# A minibinder against the sheet edge of a DUF1573 protein

The binder covers a largely hydrophobic surface of a bacterial DUF1573 domain-containing protein, formed by strands from both ends of the chain and their neighbouring loops. With 69 residues, it lays one strand along the edge of the target's sheet and brings two helices alongside. All structures and binding effects here are computed rather than measured, and they may be mistaken.

Target sequence: MARGKVTHRYPIRNAGTEPISIRKIYTSCMCTTAALVKGGKTSEAYGMPGHTPIPTINVPMNPKEEAFIEVIFDPAAHGPAGVGPIERVVTIENSAGPPLELAFAALVSP

Starting binder: SNLTAVMYFGSMKDRGENLEEFSRFIEEAKEMGATEEEVKELLERMRRFISDDLYREMNRLIEEFFRNQ

Each variant makes one swap in the binder and is compared with the template, the best design so far. A swap is carried forward only when its variant becomes the template.

## The binder's strand and flanking helices

Would the Leu3Arg variant be predicted to bind less well than the starting design? No, it would bind better. Leu3, early in the binder's strand, rests against target Ala76, Val108 and Pro110. Arginine gives up Pro110 but reaches Pro75, pairs backbones with target Gly4 and hydrogen-bonds to the backbone of target Ser109. Its long stem and polar tip probably suit a site that mixes hydrophobic side chains with exposed backbone. This variant becomes the template.

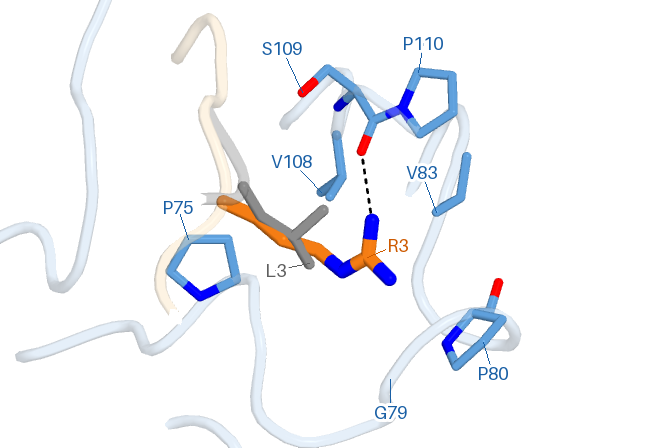
Leu3Arg near target Pro75, Val108, Ser109 and Pro110, with the old side chain gray, the new one orange and target residues blue. Here and below, any dashes link polar atoms that lie close in one sampled model; only those that persist from model to model count as bonds in the text.

With Phe49Leu, would the binder be expected to hold the target more firmly? No, less firmly. Phe49, in the second helix, spans target Glu87, Val89, Glu101 and Ala103. Leucine reaches only Glu101, and binder Met46 also loses touch with target Ala103 and Phe104. The broad ring seems to cover this patch in a way that leucine cannot.

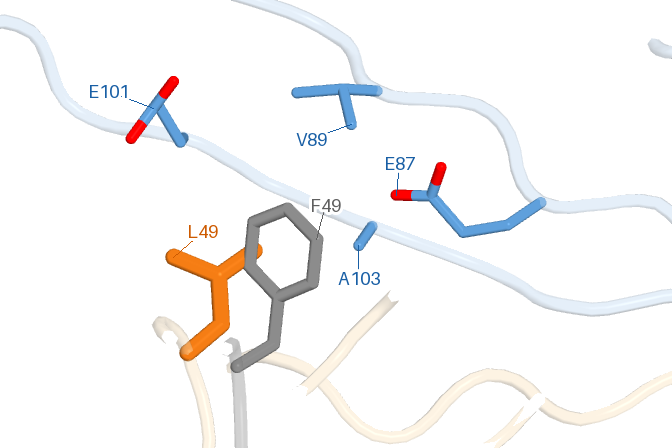
Phe49Leu beside target Glu87, Val89, Glu101 and Ala103.

Does Ser11Gln improve predicted binding over the template? No, binding is on a par. Ser11, in the loop after the binder's strand, touches target Tyr10 and Leu102 and hydrogen-bonds to the backbone of Ala103. Glutamine adds a bond to the backbone of target Glu101 but leaves Tyr10, apparently an even trade.

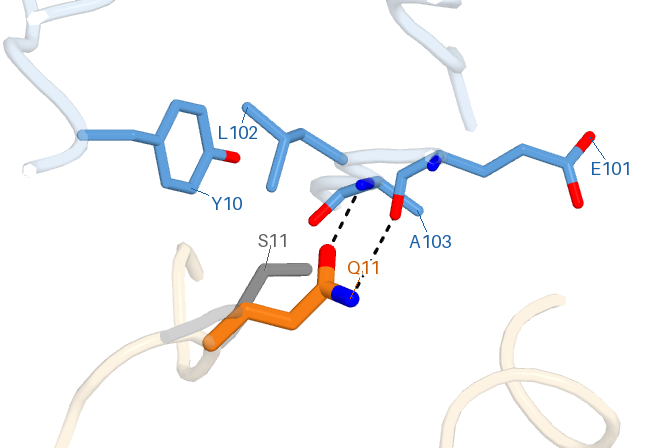
Ser11Gln with target Tyr10, Glu101, Leu102 and Ala103.

How does the Phe25Val variant bind compared with the template? It is predicted to bind more weakly. Phe25 extends from the first helix to target Leu107, whereas valine makes no lasting contact. The binder shifts, and its Arg3 pairs with target Ser109 instead of Gly4. The ring may help brace the helix against the sheet edge.

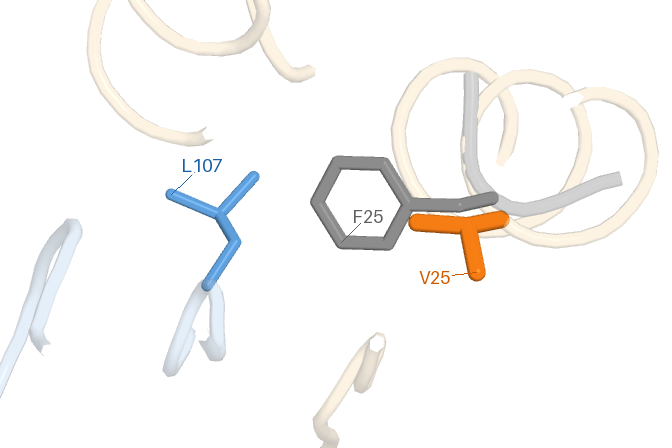
Phe25Val and target Leu107.

Would the Glu41Tyr variant be expected to bind less well than the template? No, about as well. Both side chains lie against target Pro85 from the second helix. Nearby, binder Arg45 exchanges its hydrogen bond to that proline's backbone for a salt bridge with target Glu87. Rings often stack well on proline, but this one brings no evident net gain.

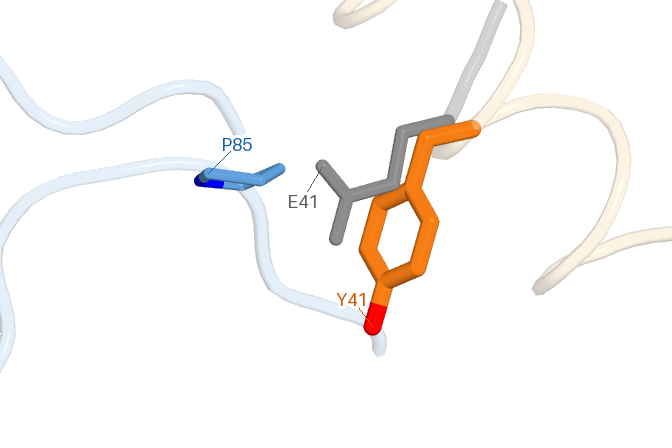
Glu41Tyr next to target Pro85.

If the template carried Ala5Leu, would its predicted hold be firmer? No, far less firm. Binder Ala5 pairs backbones with target Ala2 and nestles against Pro75 and Val108. Leucine loses these contacts and pairs with target Leu107 as the binder shifts. The larger side chain probably finds too little room.

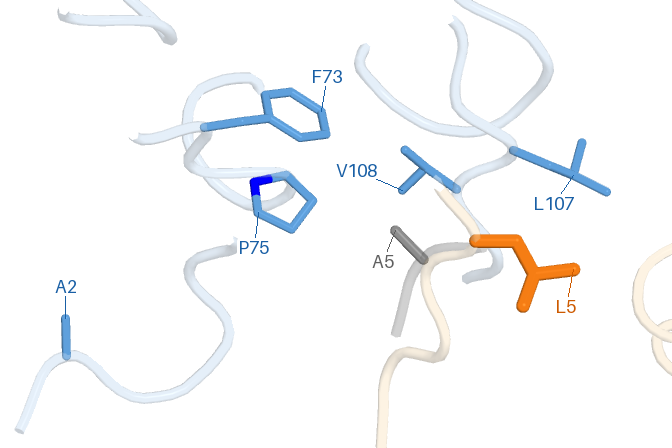
Ala5Leu among target Ala2, Phe73, Pro75, Leu107 and Val108.

Is computed binding improved by Met32Ile? No, it stays about level. Met32, in the first helix, touches target Met1, Leu107 and Ser109, while isoleucine keeps only Met1. In this arrangement, the methionine's extra reach appears to matter little.

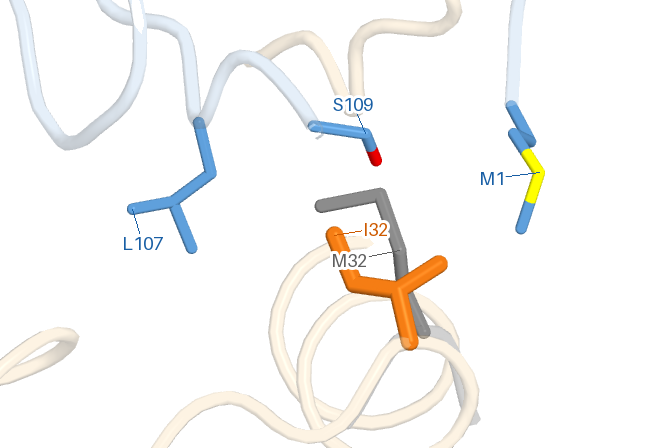
Met32Ile with target Met1, Leu107 and Ser109.

## The front of the strand and the helix beside it

How does the Thr4Val variant compare with the template? It is predicted to bind more tightly. Binder Thr4 touches target Met1 and pairs backbones with Ser109. Valine instead pairs with target Ala2 and settles among target Val6, Phe73 and Pro75. Replacing a hydroxyl with a methyl plausibly suits this hydrophobic pocket.

The binder's strand also slides by one residue, so its side chains change faces. Binder Val6 now meets target Phe104, and binder Tyr8 takes over the aromatic patch that binder Phe9 covered at the start. Binder Asn2 now pairs with target Gly4. This variant becomes the template, carrying Leu3Arg/Thr4Val.

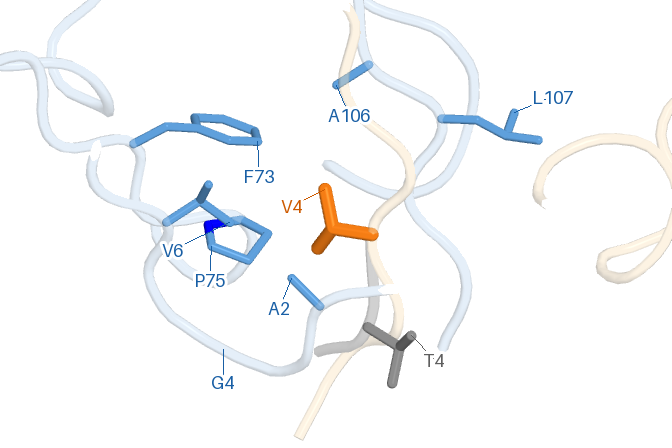
Thr4Val with target Ala2, Val6, Phe73 and Pro75.

On this template, would Met32Ile be predicted to bind less well? Yes, less well. Binder Met32 now touches target Met1, Leu107, Val108 and Ser109. Isoleucine loses Val108, and binder Asn2 comes away from target Gly4 and Pro75. Its branched shape may fit poorly beside the repositioned strand, which would explain why a previously neutral swap now has a cost.

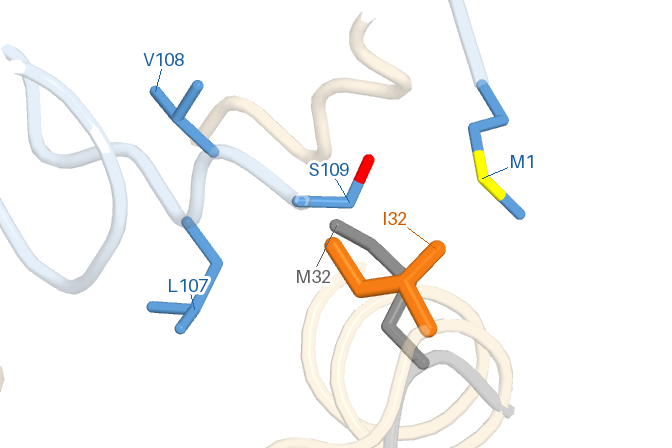
Met32Ile beside target Met1, Leu107, Val108 and Ser109.

Would Val6Trp give the binder a firmer modelled grip? No, a much weaker one. Binder Val6 sits mid-strand against target Val6 and Phe104. Tryptophan trades Phe104 for target Ala106, and binder Met12 loses target Ile12. The double ring is probably too bulky to fit between the two proteins.

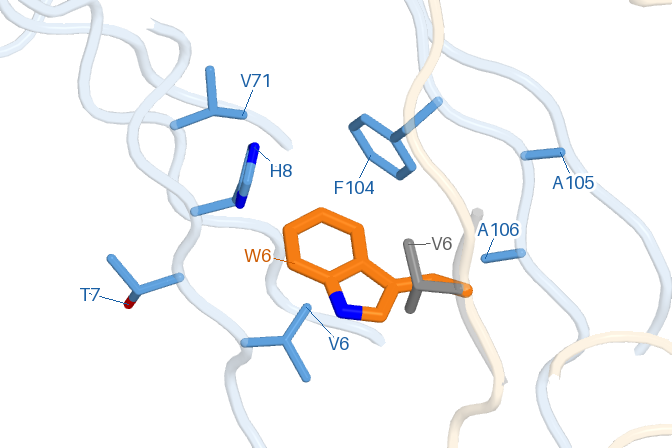
Val6Trp near target Val6, His8, Phe104 and Ala106.

Does the Asn2Tyr variant show better predicted binding than the template? No, the two are comparable. Asn2, just ahead of the binder's strand, touches target Pro75 and Val108 and hydrogen-bonds to the backbone of Ser109. Tyrosine keeps the Gly4 pairing, spreads onto target Ala76, Gly79, Val83 and Pro110, and hydrogen-bonds to the Gly79 backbone instead. Farther along, binder Val6 loses target Val6 and binder Met12 loses target Ile12, which may offset the wider coverage.

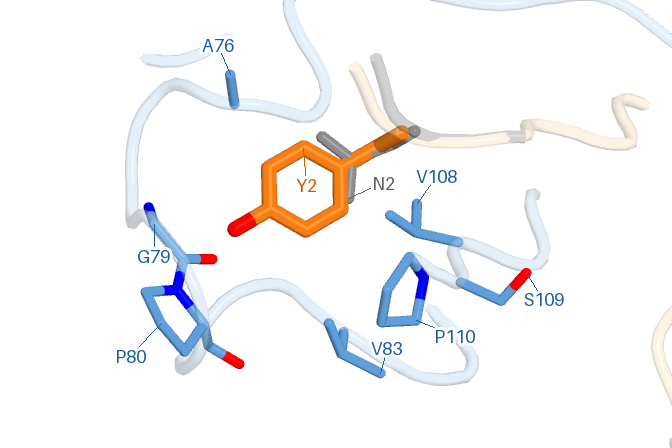
Asn2Tyr with target Ala76, Gly79, Val83, Val108, Ser109 and Pro110.

How does the Val6Ile variant fare against the template? It is predicted to bind about equally well. Isoleucine keeps target Val6 and Phe104 and adds Ala106, while binder Val4 loses target Phe73. Like valine, it is a branched residue well suited to strands, and the site seems to accept an extra carbon though not a tryptophan ring.

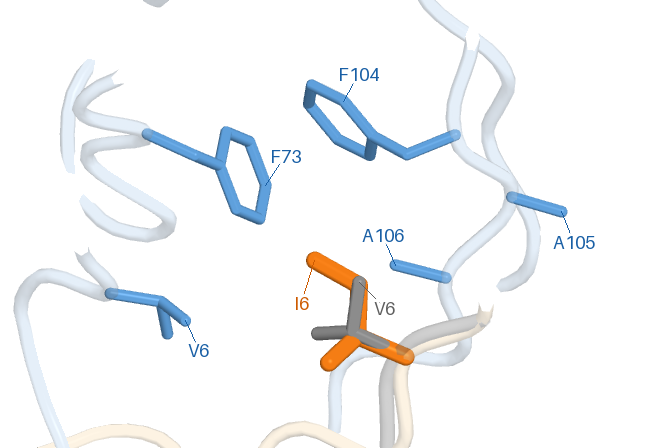
Val6Ile among target Val6, Phe73, Phe104 and Ala106.

## The target's amino terminus and the sheet beside it

Would the Glu28Phe variant be expected to bind less well than the template? Yes, less well. Glu28, in the first helix, lies against target Met1 and hydrogen-bonds to its backbone. Phenylalanine keeps the touch but cannot make the bond, and binder Asn2 loses its links to target Gly4, Pro75 and Ser109. The carboxylate may help hold the target's flexible end in place.

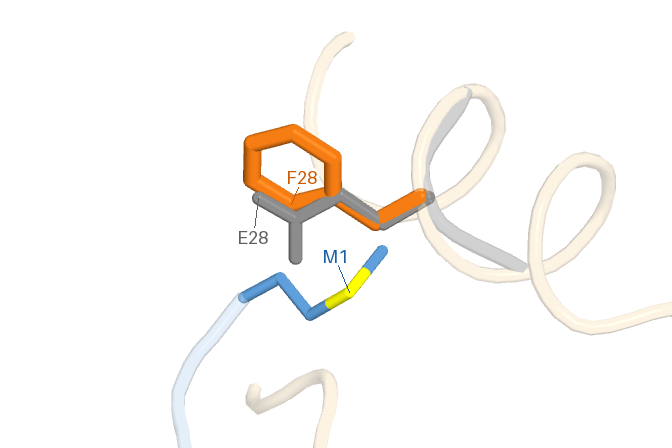
Glu28Phe and target Met1.

With Tyr8Glu, would the binder be predicted to hold on more firmly? No, far less firmly. Binder Tyr8 lies across target His8, Tyr10 and Phe104. Glutamate still touches His8 and Tyr10 but loses Phe104, and binder Val4 loses target Phe73. A charged side chain is probably a poor substitute for a ring on this aromatic patch.

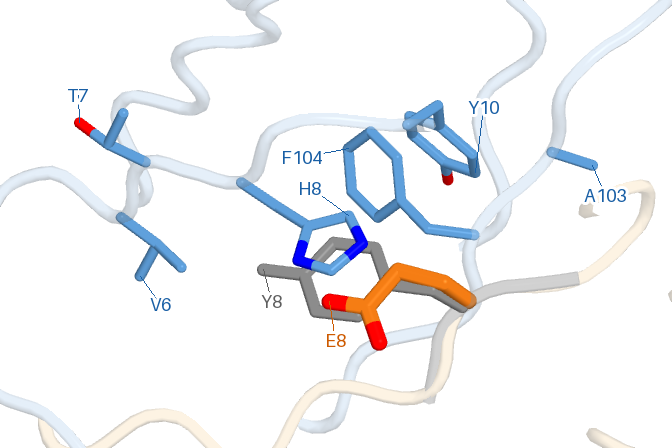
Tyr8Glu near target His8, Tyr10 and Phe104.

Does Met32Glu improve on the template's computed binding? No, binding is much the same. Glutamate keeps target Met1, gives up methionine's contacts with Leu107 and Val108, and hydrogen-bonds to Ser109. This position evidently need not be hydrophobic. The new bond may compensate, and glutamate, like methionine, lacks isoleucine's branch next to the backbone.

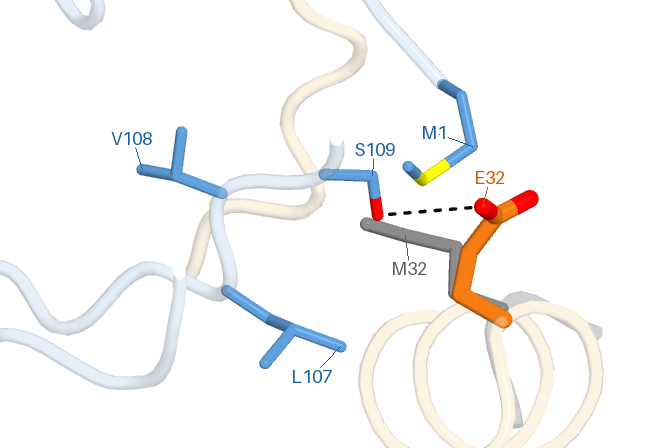
Met32Glu with target Met1, Leu107, Val108 and Ser109.

How does the Arg3Gly variant bind relative to the template? More weakly, according to the prediction. Binder Arg3 now lies against target Met1 and target Arg3, despite the like charge. Glycine keeps the backbone pairing with target Ser109 but loses both side-chain contacts, and binder Asn2 leaves target Gly4, Pro75 and Val108. Glycine's flexibility may also loosen the start of the strand.

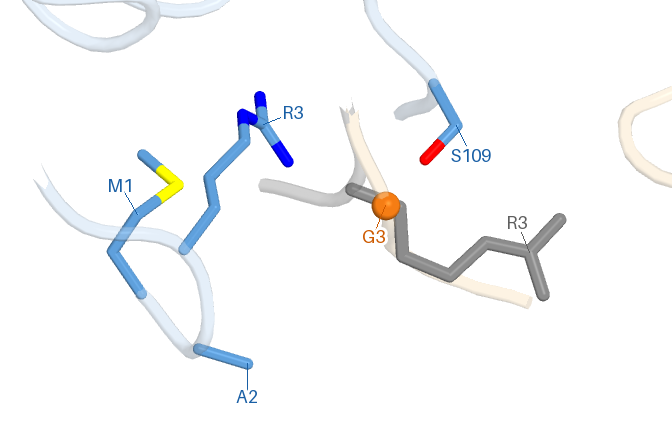
Arg3Gly beside target Met1, Ala2, Arg3 and Ser109.

Would the Tyr8Val variant be predicted to bind less well than the template? Yes, far less well. Like glutamate, valine keeps target His8 and Tyr10 but misses Phe104, and binder Val4 again loses target Phe73. Since valine is uncharged and favors strands, the shared problem is probably the missing reach and flat surface of the ring.

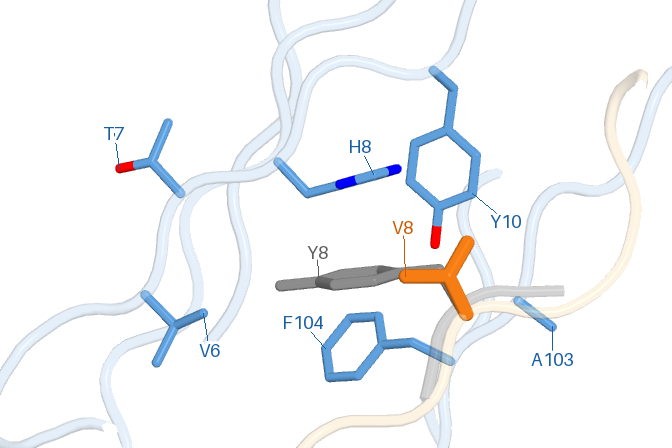
Tyr8Val near target His8, Tyr10 and Phe104.

If the template carried Glu28Lys, would the expected hold be firmer? No, it would be weaker. Lysine makes no persistent contact with the target, losing both the touch on Met1 and the bond to its backbone. Binder Asn2 loosens as it does with phenylalanine at position 28. Neither replacement can accept a hydrogen bond as glutamate does, which may account for both results.

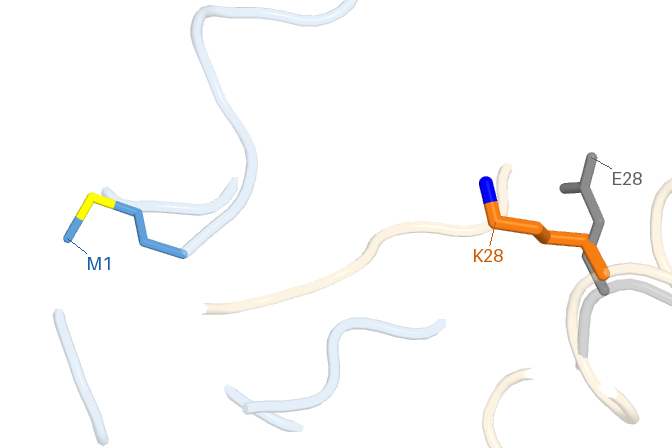
Glu28Lys and target Met1.

Is predicted binding better with Ala5Ile? No, it declines sharply. Binder Ala5 now pairs backbones with target Leu107. Isoleucine keeps that pairing and adds a side-chain contact there, but binder Asn2 loses target Gly4, Pro75 and Ser109. These contacts do not fully explain so large a drop, though crowding would fit both this result and the leucine one.

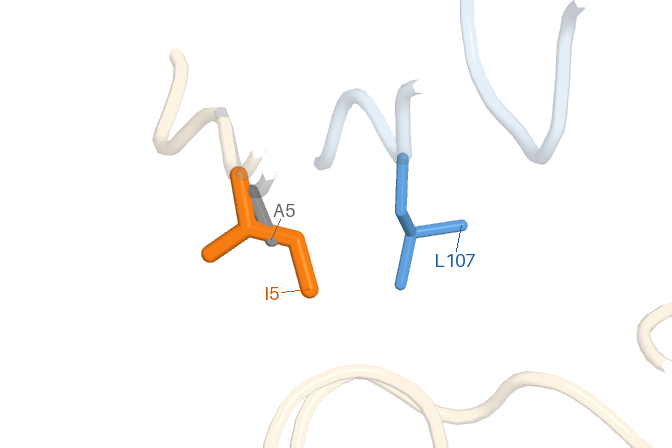
Ala5Ile next to target Leu107.

## The whole interface

The best design is Leu3Arg/Thr4Val. It is predicted to bind far better than the starting design, and its interface is modelled with confidence.

Final binder: SNRVAVMYFGSMKDRGENLEEFSRFIEEAKEMGATEEEVKELLERMRRFISDDLYREMNRLIEEFFRNQ

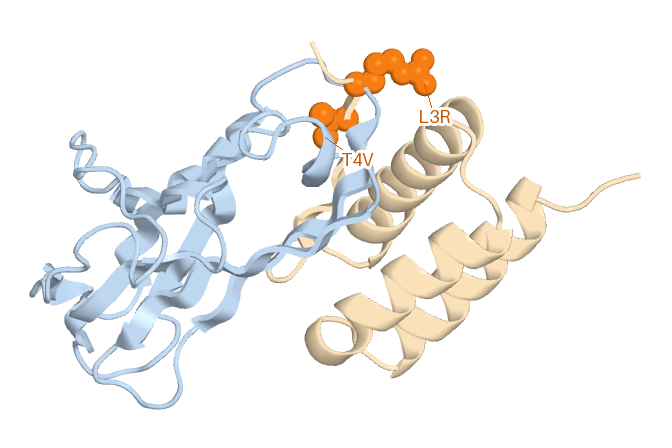
The final complex, with the target pale blue, the binder pale orange and the side chains changed by Leu3Arg/Thr4Val shown as orange spheres.

The predictions favor a binder strand that pairs with the target's edge at Ala103, Ala105, Leu107 and Ser109, and with its amino-terminal Ala2 and Gly4. Along that strand, they favor valine at position 4 for the pocket formed by target Val6, Phe73 and Pro75, valine or isoleucine at 6, and a tyrosine ring at 8 that reaches target Phe104. Position 5 does best as a small alanine, and position 3 as a long arginine.

In the helices, the models favor phenylalanine at 25 and 49, and glutamate at 28 for the backbone of target Met1. Position 32 accepts methionine or glutamate, while 2, 11 and 41 each tolerate the larger residue tried.

The changes to avoid, on these predictions, are added bulk at 5, tryptophan at 6, glycine at 3, isoleucine at 32 in the final arrangement, and loss of the rings at 8, 25 and 49 or the carboxylate at 28.